Binder variants against a Burkholderiales carbohydrate-binding protein

A phenylalanine projects from a helix of the target, a carbohydrate-binding family V/XII protein from Burkholderiales, and meets side chains from the first two helices of a 67-residue minibinder. All structures and binding effects described here are computed, and would need experiments to confirm them.

Target sequence: MGRFFDKPERMDRAWREADRAAKSYADEHKGAPDPADRASLGIVHTGAVAFTQAMANEIALRTLELTDALEKRIEELETKPFAYDGPHEVGKTYAKGNFVTHDGSLWHCNYKTASRPGDGPAWTLAVKRGRDAR

Starting binder sequence: SSLVKFVDKWVEKMTPGENIAFLQFALRMLKEYGMYDEAIKVAEEQLKTGPKEVRPALEAILDALNQ

In silico complex, binder last:
């Protein structure tokens, strides 16, 4: 992403200019390899193959790092509740994503409501109370 | 980056003409895969440590990449 992605046409022109400069240099200097003549490129070919493999490895490693970072961000977003608002308070209005405890159980608020957990469809039982000593 | 060191290792074995051909290929590949920051770093390192015969081509590439 970054600044170069935003100007692809400008980058293409810039590379053509660099190619002309490299070719002009090769034309002016005796013994420089001719890019159009593959037979003159010996060690350059071997280096190019090795570089291509090294670059593919860097792309693969970068992809794994980005995927790991994205997975972490997705997990944070999917597990970040609006809030646990403590025990249910009579008369208080709750919003979607709020969690409350009521009669020892944990309830999730499905949509804005002032109803009590268990009195209708606005609350979903998230965790059923157990026989804890507290 | 590891690609900067990789290029350094290979160009040490090359004549200036071979160096230019190899760098043109490497920098073109980095550009084609959107690795512009790496292309800048490779070109900058080669300006510092490489033969003076490649400098005009490297400067043209850096001018284009840094605009």
């Amino acid at each position: 992403m970054g600044r170069f992605f935003d100007k692809p046409e400008r980058m293409d022109r810039a590379w053509r200019e660099a190619d002309r400069a490299a070719k002009s240099y090769a034309d002016e200097h005796k013994g420089a390899p001719d890019p159009a003549d593959r037979a003159s490129l010996g060690i350059v070919h071997t280096g190019a193959v090795a570089f291509t493999q090294a670059m593919a490895n860097e792309i693969a490693l970068r992809t794994l790092e980005l995927t790991d970072a994205l997975e972490k961000r997705i997990e944070e977003l999917e597990t970040k509740p609006f809030a646990y608002d403590g025990p249910h308070e009579v008369g208080k209005t709750y919003a979607k994503g709020n969690f409350v405890t009521h009669d020892g159980s944990l309830w999730h608020c499905n949509y804005k409501t002032a109803s009590r957990p268990g009195d209708g469809p606005a609350w979903t039982l998230a965790v059923k109370r157990g026989r804890d000593a507290r | 980056s590891s690609l900067v060191k990789f290029v350094d290792k290979w160009v040490e074995k090359m004549t200036p003409g071979e160096n230019i051909a190899f760098l043109q290929f490497a920098l073109r590949m980095l550009k084609e895969y959107g690795m512009y920051d790496e292309a800048i770093k490779v070109a900058e390192e080669q300006l510092k440590t490489g033969p003076k015969e490649v400098r005009p081509a490297l400067e043209a590439i850096l001018d284009a990449l840094n605009q």

That phenylalanine is Phe51, and it shares a largely nonpolar surface with target Ile43, Val44 and Met55. Another helical stretch of the target, bearing Met11, Trp15 and Tyr25, faces binder helices 2 and 4. Each variant is made from the parent sequence, meaning the best design so far, and is compared with it.

Leu30Trp, in helix 2, is predicted to weaken binding greatly. The leucine rests against target Phe51 and Met55, while the tryptophan variant cannot be placed reliably on the target. The indole ring is probably too large for the space that leucine fills. The starting design remains the parent sequence.

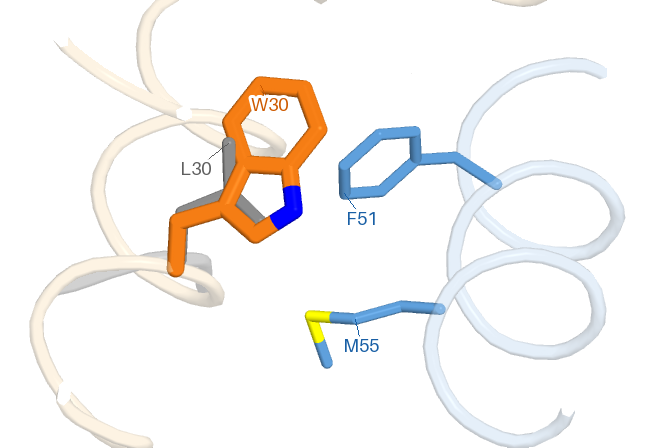
Leu30Trp laid onto the parent's pose, with the old side chain in gray, the new one in orange, and target Phe51 and Met55 in blue. Throughout, dashed lines are the polar contacts of just the one model drawn; the text follows the consensus of the predictions, so the two can differ.

Tyr36Glu, in helix 3, leaves predicted affinity about the same. The tyrosine lies against target Phe4, whereas the glutamate only grazes Phe5. This suggests that the aromatic contact contributes little. With no gain from the change, Tyr36 stays.

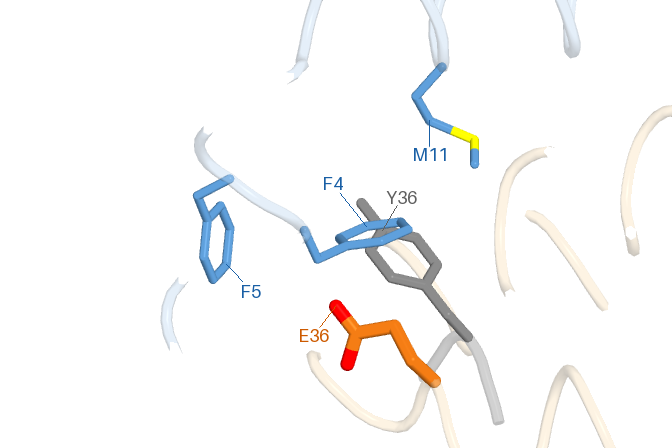
Tyr36Glu with target Phe4, Phe5 and Met11.

The variant combining Trp10Tyr in helix 1 and Ile20Met in helix 2 is a poorer predicted binder. In the parent, Trp10 covers target Ile43, Thr46, Gly47 and Ala50, and Ile20 touches target Tyr25. The variant has no dependable pose. A smaller ring may cover the shallow surface around the glycine and alanine less well, but either change could be responsible, and neither is kept.

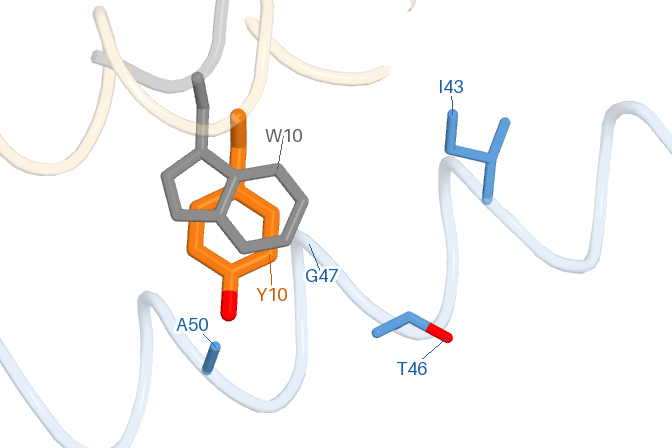
Trp10Tyr with target Ile43, Thr46, Gly47 and Ala50.

Leu3Gly together with Ile20Val is predicted to impair binding. Leu3, early in helix 1, lies against target Ala54 and Glu58, and the variant's placement is too uncertain to describe new contacts. Glycine removes that side chain and tends to loosen a helix, while valine offers target Tyr25 less surface than isoleucine does. Both are plausible costs, and the pair is dropped.

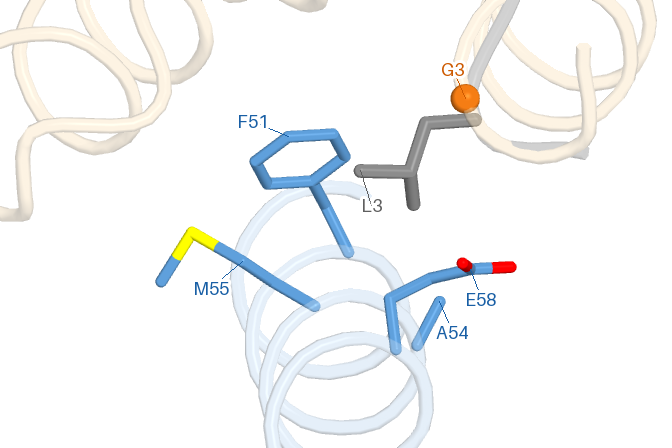
Leu3Gly laid onto the parent's pose, with target Phe51, Ala54, Met55 and Glu58.

With Glu38Asp in helix 3 and Ala57Val in helix 4, predicted affinity increases. Glu38 has no stable partner on the target, but the shorter aspartate forms a salt bridge with target Arg62. Ala57 only brushes target Ala21, whereas valine sits against both Ala18 and Ala21, whose small side chains appear to leave room for it. The gain could come from the charge pair, the fuller packing or both. Both changes enter the parent sequence.

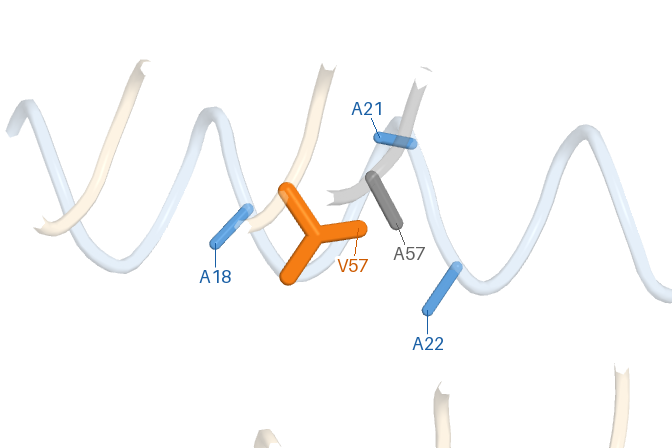
Ala57Val with target Ala18, Ala21 and Ala22.

Lys31Val, in helix 2, is predicted to strengthen binding. Lysine and valine both contact target Met11 and Trp15, so the likely difference is chemical: a compact hydrocarbon suits these nonpolar neighbours better than a flexible, charged chain. Elsewhere, binder Pro16 gains a contact with target Tyr25. Val31 is carried forward.

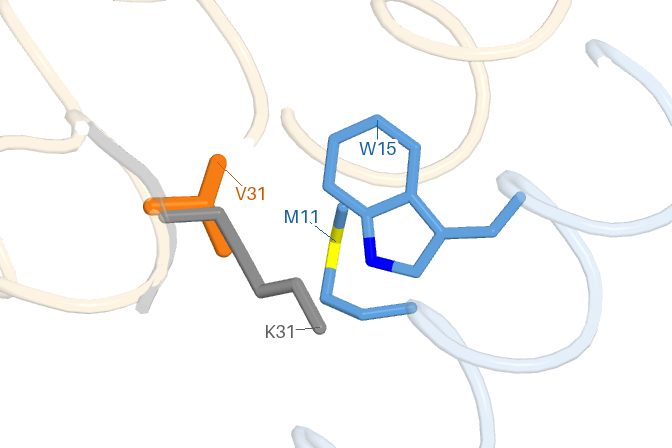
Lys31Val with target Met11 and Trp15.

Ser2Arg in helix 1, paired with Met29Val in helix 2, makes little difference to predicted binding. The serine's hydrogen bond to target Glu58 becomes a salt bridge from arginine, and valine keeps the methionine's contact with target Met55. Each position retains its partner, which may explain the tolerance, although opposing effects could also cancel. The parent sequence is unchanged.

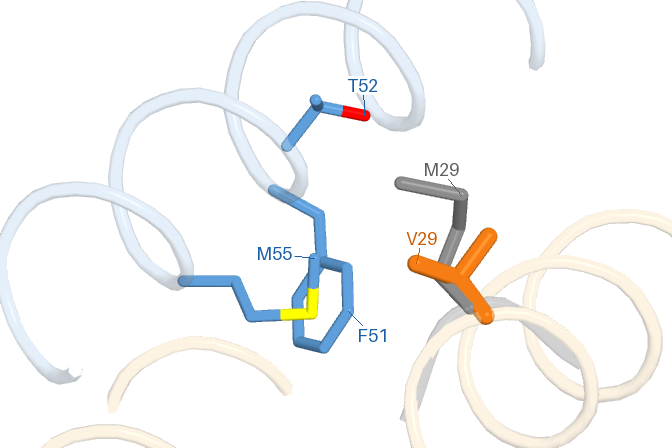
Met29Val with target Phe51, Thr52 and Met55.

Glu18Thr and Arg28Leu, both in helix 2, are together predicted to diminish binding. Threonine keeps the glutamate's contacts with target Ile43 and Val44 and adds Ser40. Leucine, like the arginine before it, lies against target Trp15, but binder Val31 loses its contact with that ring. Altered packing around Trp15 or the removal of either charge could account for the result. Neither change is retained.

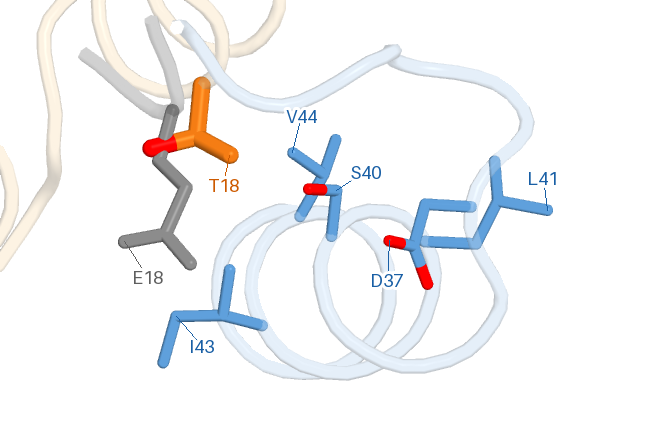
Glu18Thr with target Ser40, Ile43, Val44 and their neighbours.

With Glu18Ile and Ala26Phe, predicted affinity decreases sharply. In the parent, Glu18 meets target Ile43 and Val44, and Ala26, further along helix 2, sits directly against target Phe51. No reliable complex emerges for the variant. A phenyl ring added at position 26 may well crowd Phe51, though its effect cannot be separated from that of the isoleucine. The variant is set aside.

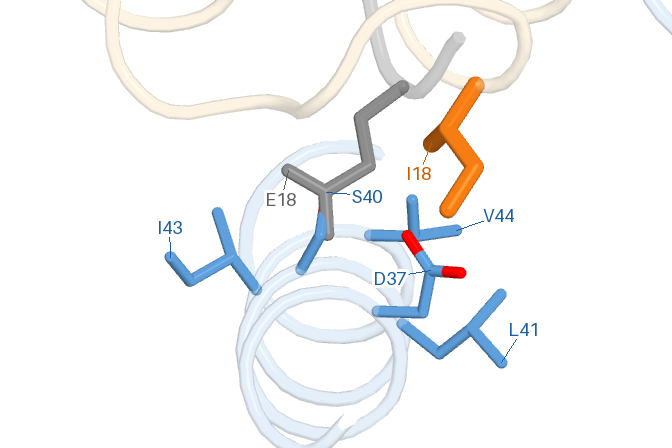
Glu18Ile with target Asp37, Ser40, Leu41, Ile43 and Val44.

Phe22Ile in helix 2 and Ala64Val in helix 4 give a much poorer predicted binder. Phe22 rests on target Gly47 and Phe51, while isoleucine makes no lasting contact. Ala64 touches target Met11 and has a backbone hydrogen bond to Arg10; valine instead lies against Arg10, Met11 and Ala14. Binder Trp10 also shifts from target Ile43, Thr46 and Ala50 to Ala48 and Phe51, and binder Glu18 gains a hydrogen bond to target Ser40. One reading is that Trp10 moves toward the gap left by the missing ring, but the change at position 64 may contribute too. Both changes are discarded.

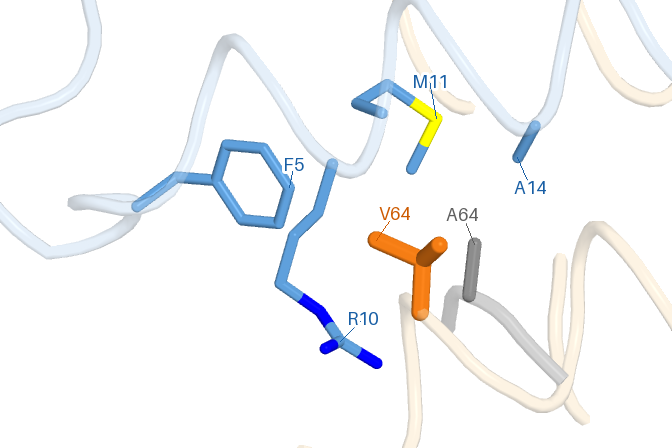
Ala64Val with target Phe5, Arg10, Met11 and Ala14.

Glu18Lys, on its own, is predicted to weaken binding. The lysine keeps the contact with target Val44 and forms hydrogen bonds with Ser40, including its backbone, but gives up Ile43. Binder Lys13 also loses target Ile43, and binder Ala64 loses its backbone hydrogen bond to target Arg10. The new hydrogen bonds apparently do not make up for these losses or for the reversed charge, and Glu18 stays.

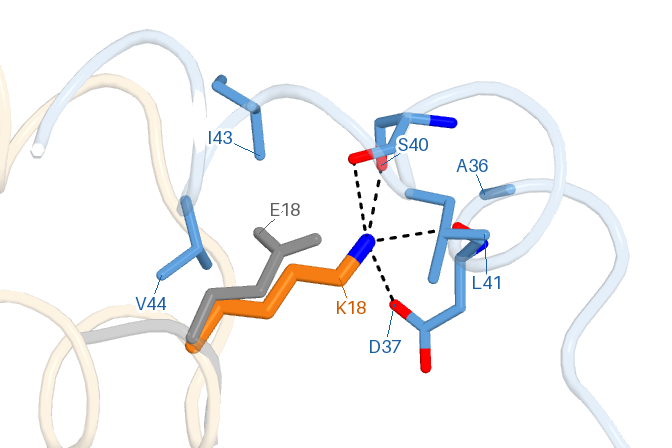
Glu18Lys with target Ser40, Ile43, Val44 and nearby residues.

Lys13Met in helix 1, combined with Glu53Arg in helix 4, is predicted to impair binding. The lysine lies along target Ile43, which methionine scarcely reaches. Arginine preserves the glutamate's contact with target Tyr25 and adds a salt bridge to Glu28. Thinner packing on Ile43 may be the cost, though the two changes are not tested apart. An added salt bridge does not ensure a better prediction, and the parent sequence stands.

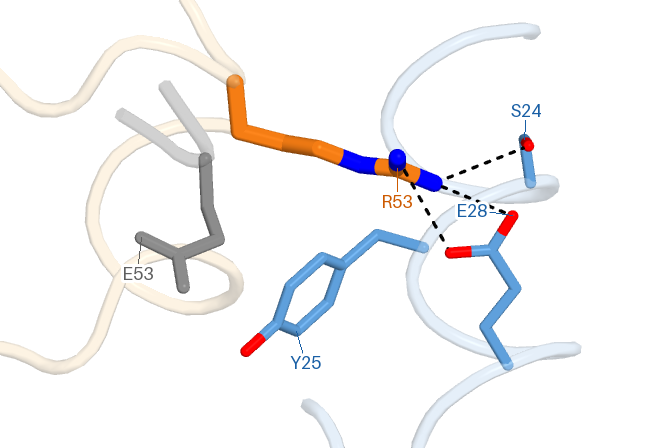
Glu53Arg with target Ser24, Tyr25 and Glu28.

Leu30Glu with Leu65Val is predicted to diminish binding severely. In the parent, Leu30 contacts target Phe51 and Met55, and Leu65 in helix 4 contacts target Met11. The variant has no trustworthy pose. Burying a carboxylate against nonpolar side chains is probably costly, which would agree with Leu30Trp in suggesting that both size and chemistry matter here. The shorter side chain at position 65 may add to the loss. Neither change is kept.

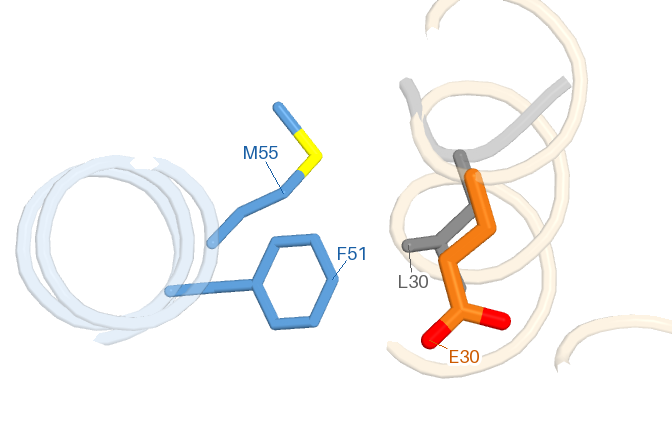
Leu30Glu laid onto the parent's pose, with target Phe51 and Met55.

Predicted affinity decreases with Glu18Leu alone. Leucine touches target Ser40 and Val44, where glutamate touches Ile43 and Val44. Like lysine, it loses Ile43, but the threonine variant keeps that contact and still falls behind, albeit with a second change. All these replacements remove a negative charge, yet Glu18 shows no salt bridge to the target, so the contacts do not fully explain the preference. Glutamate is retained.

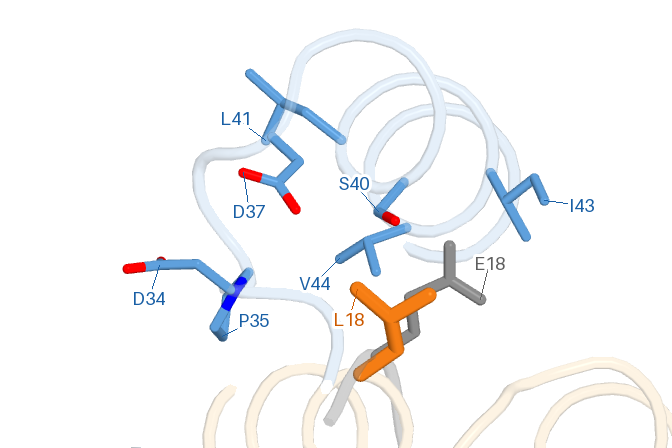
Glu18Leu with target Ser40, Ile43, Val44 and surrounding residues.

Ala60Pro in helix 4 and Gln67Asp at the binder's C-terminus are together predicted to boost binding. Proline keeps the alanine's contact with target Glu17 and also reaches Ala14. Where glutamine simply rests against target Arg10, aspartate forms salt bridges with Lys7 and Arg10. Some contacts lapse: binder Pro16 with target Tyr25, binder Tyr36 with target Lys7, and the backbone hydrogen bond from binder Ala64 to target Arg10. Better charge matching, closer packing or both seem to outweigh these losses, and the two changes join the parent sequence.

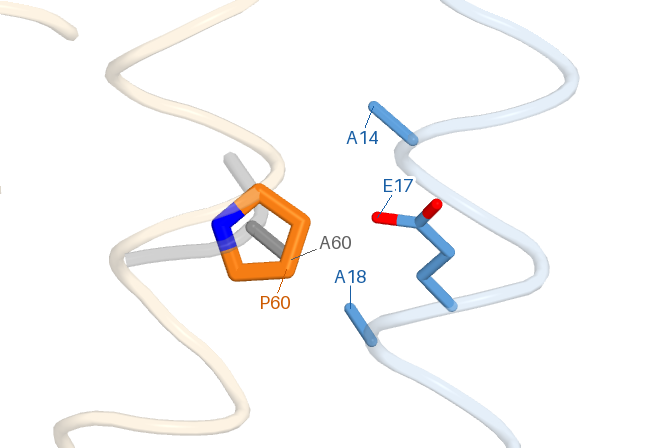
Ala60Pro with target Ala14, Glu17 and Ala18.

Phe25Leu, in helix 2, leaves predicted binding essentially unchanged. The phenylalanine sits against target Ala48, while leucine only skims Val44 and Ala48. Meanwhile, binder Leu3 and Met29 gain contacts with target Phe51, and binder Tyr36 with target Phe5, which may compensate for the smaller side chain. Phe25 stays.

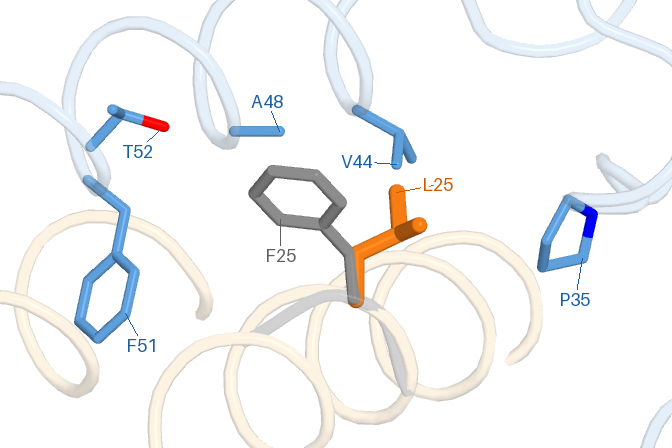
Phe25Leu with target Pro35, Val44, Ala48, Phe51 and Thr52.

Pro60Ser is predicted to weaken binding. Serine trades the proline's packing against target Ala14 and Glu17 for a hydrogen bond to Glu17. Binder Val57 loses target Ala21 and Ala22, although binder Gln24 and Asp67 gain packing against target Ala18 and Arg10, respectively. Compact nonpolar contact appears to suit position 60 better than a hydroxyl group. Proline is kept, though this comparison does not show how much it adds over the original alanine.

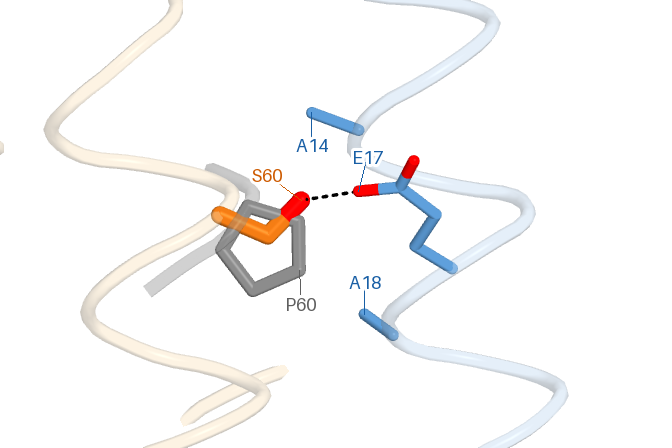
Pro60Ser with target Ala14, Glu17 and Ala18.

The best design overall carries Lys31Val, Glu38Asp, Ala57Val, Ala60Pro and Gln67Asp. It is a far better predicted binder than the starting design, and its interface is modelled with confidence.

Final binder sequence: SSLVKFVDKWVEKMTPGENIAFLQFALRMLVEYGMYDDAIKVAEEQLKTGPKEVRPVLEPILDALND

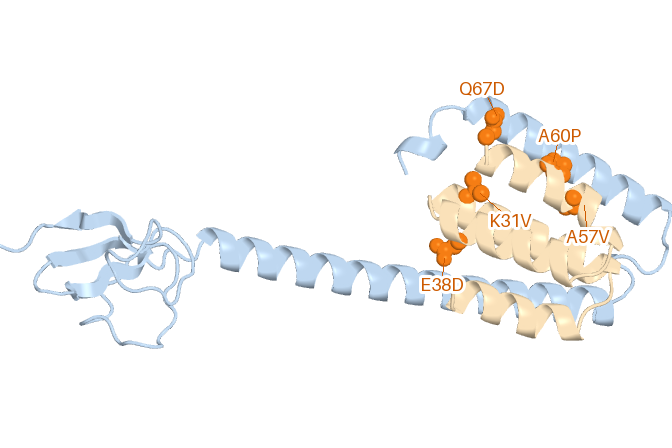
The whole final complex, with the target in pale blue, the binder in pale orange, and the side chains that differ from the start as orange spheres.

For this target, the predictions favor a closely fitted nonpolar surface around its Phe51 and Met55. Binder Phe6, Val7, Phe22, Ala26 and Leu30 surround Phe51, and binder Trp10 covers the adjoining surface at target Gly47. The clearest preference is for a medium-sized aliphatic residue at position 30. Variants with paired changes suggest keeping large aromatic rings at positions 10 and 22, a small residue at 26, and leucine and isoleucine at 3 and 20. Glutamate is favored at position 18 over every replacement tried.

Along the target helix bearing Met11 and Trp15, the predictions favor compact nonpolar side chains: valine at binder position 31, proline at 60 and, less certainly, valine at 57. Aspartates at 38 and 67 complement target Arg62, Lys7 and Arg10, though neither is tested alone. Binder positions 2, 25, 29 and 36 appear more tolerant. The changes to avoid are those that push bulk or charge against Phe51, strip away well-seated nonpolar side chains, or give up close packing for a hydrogen bond.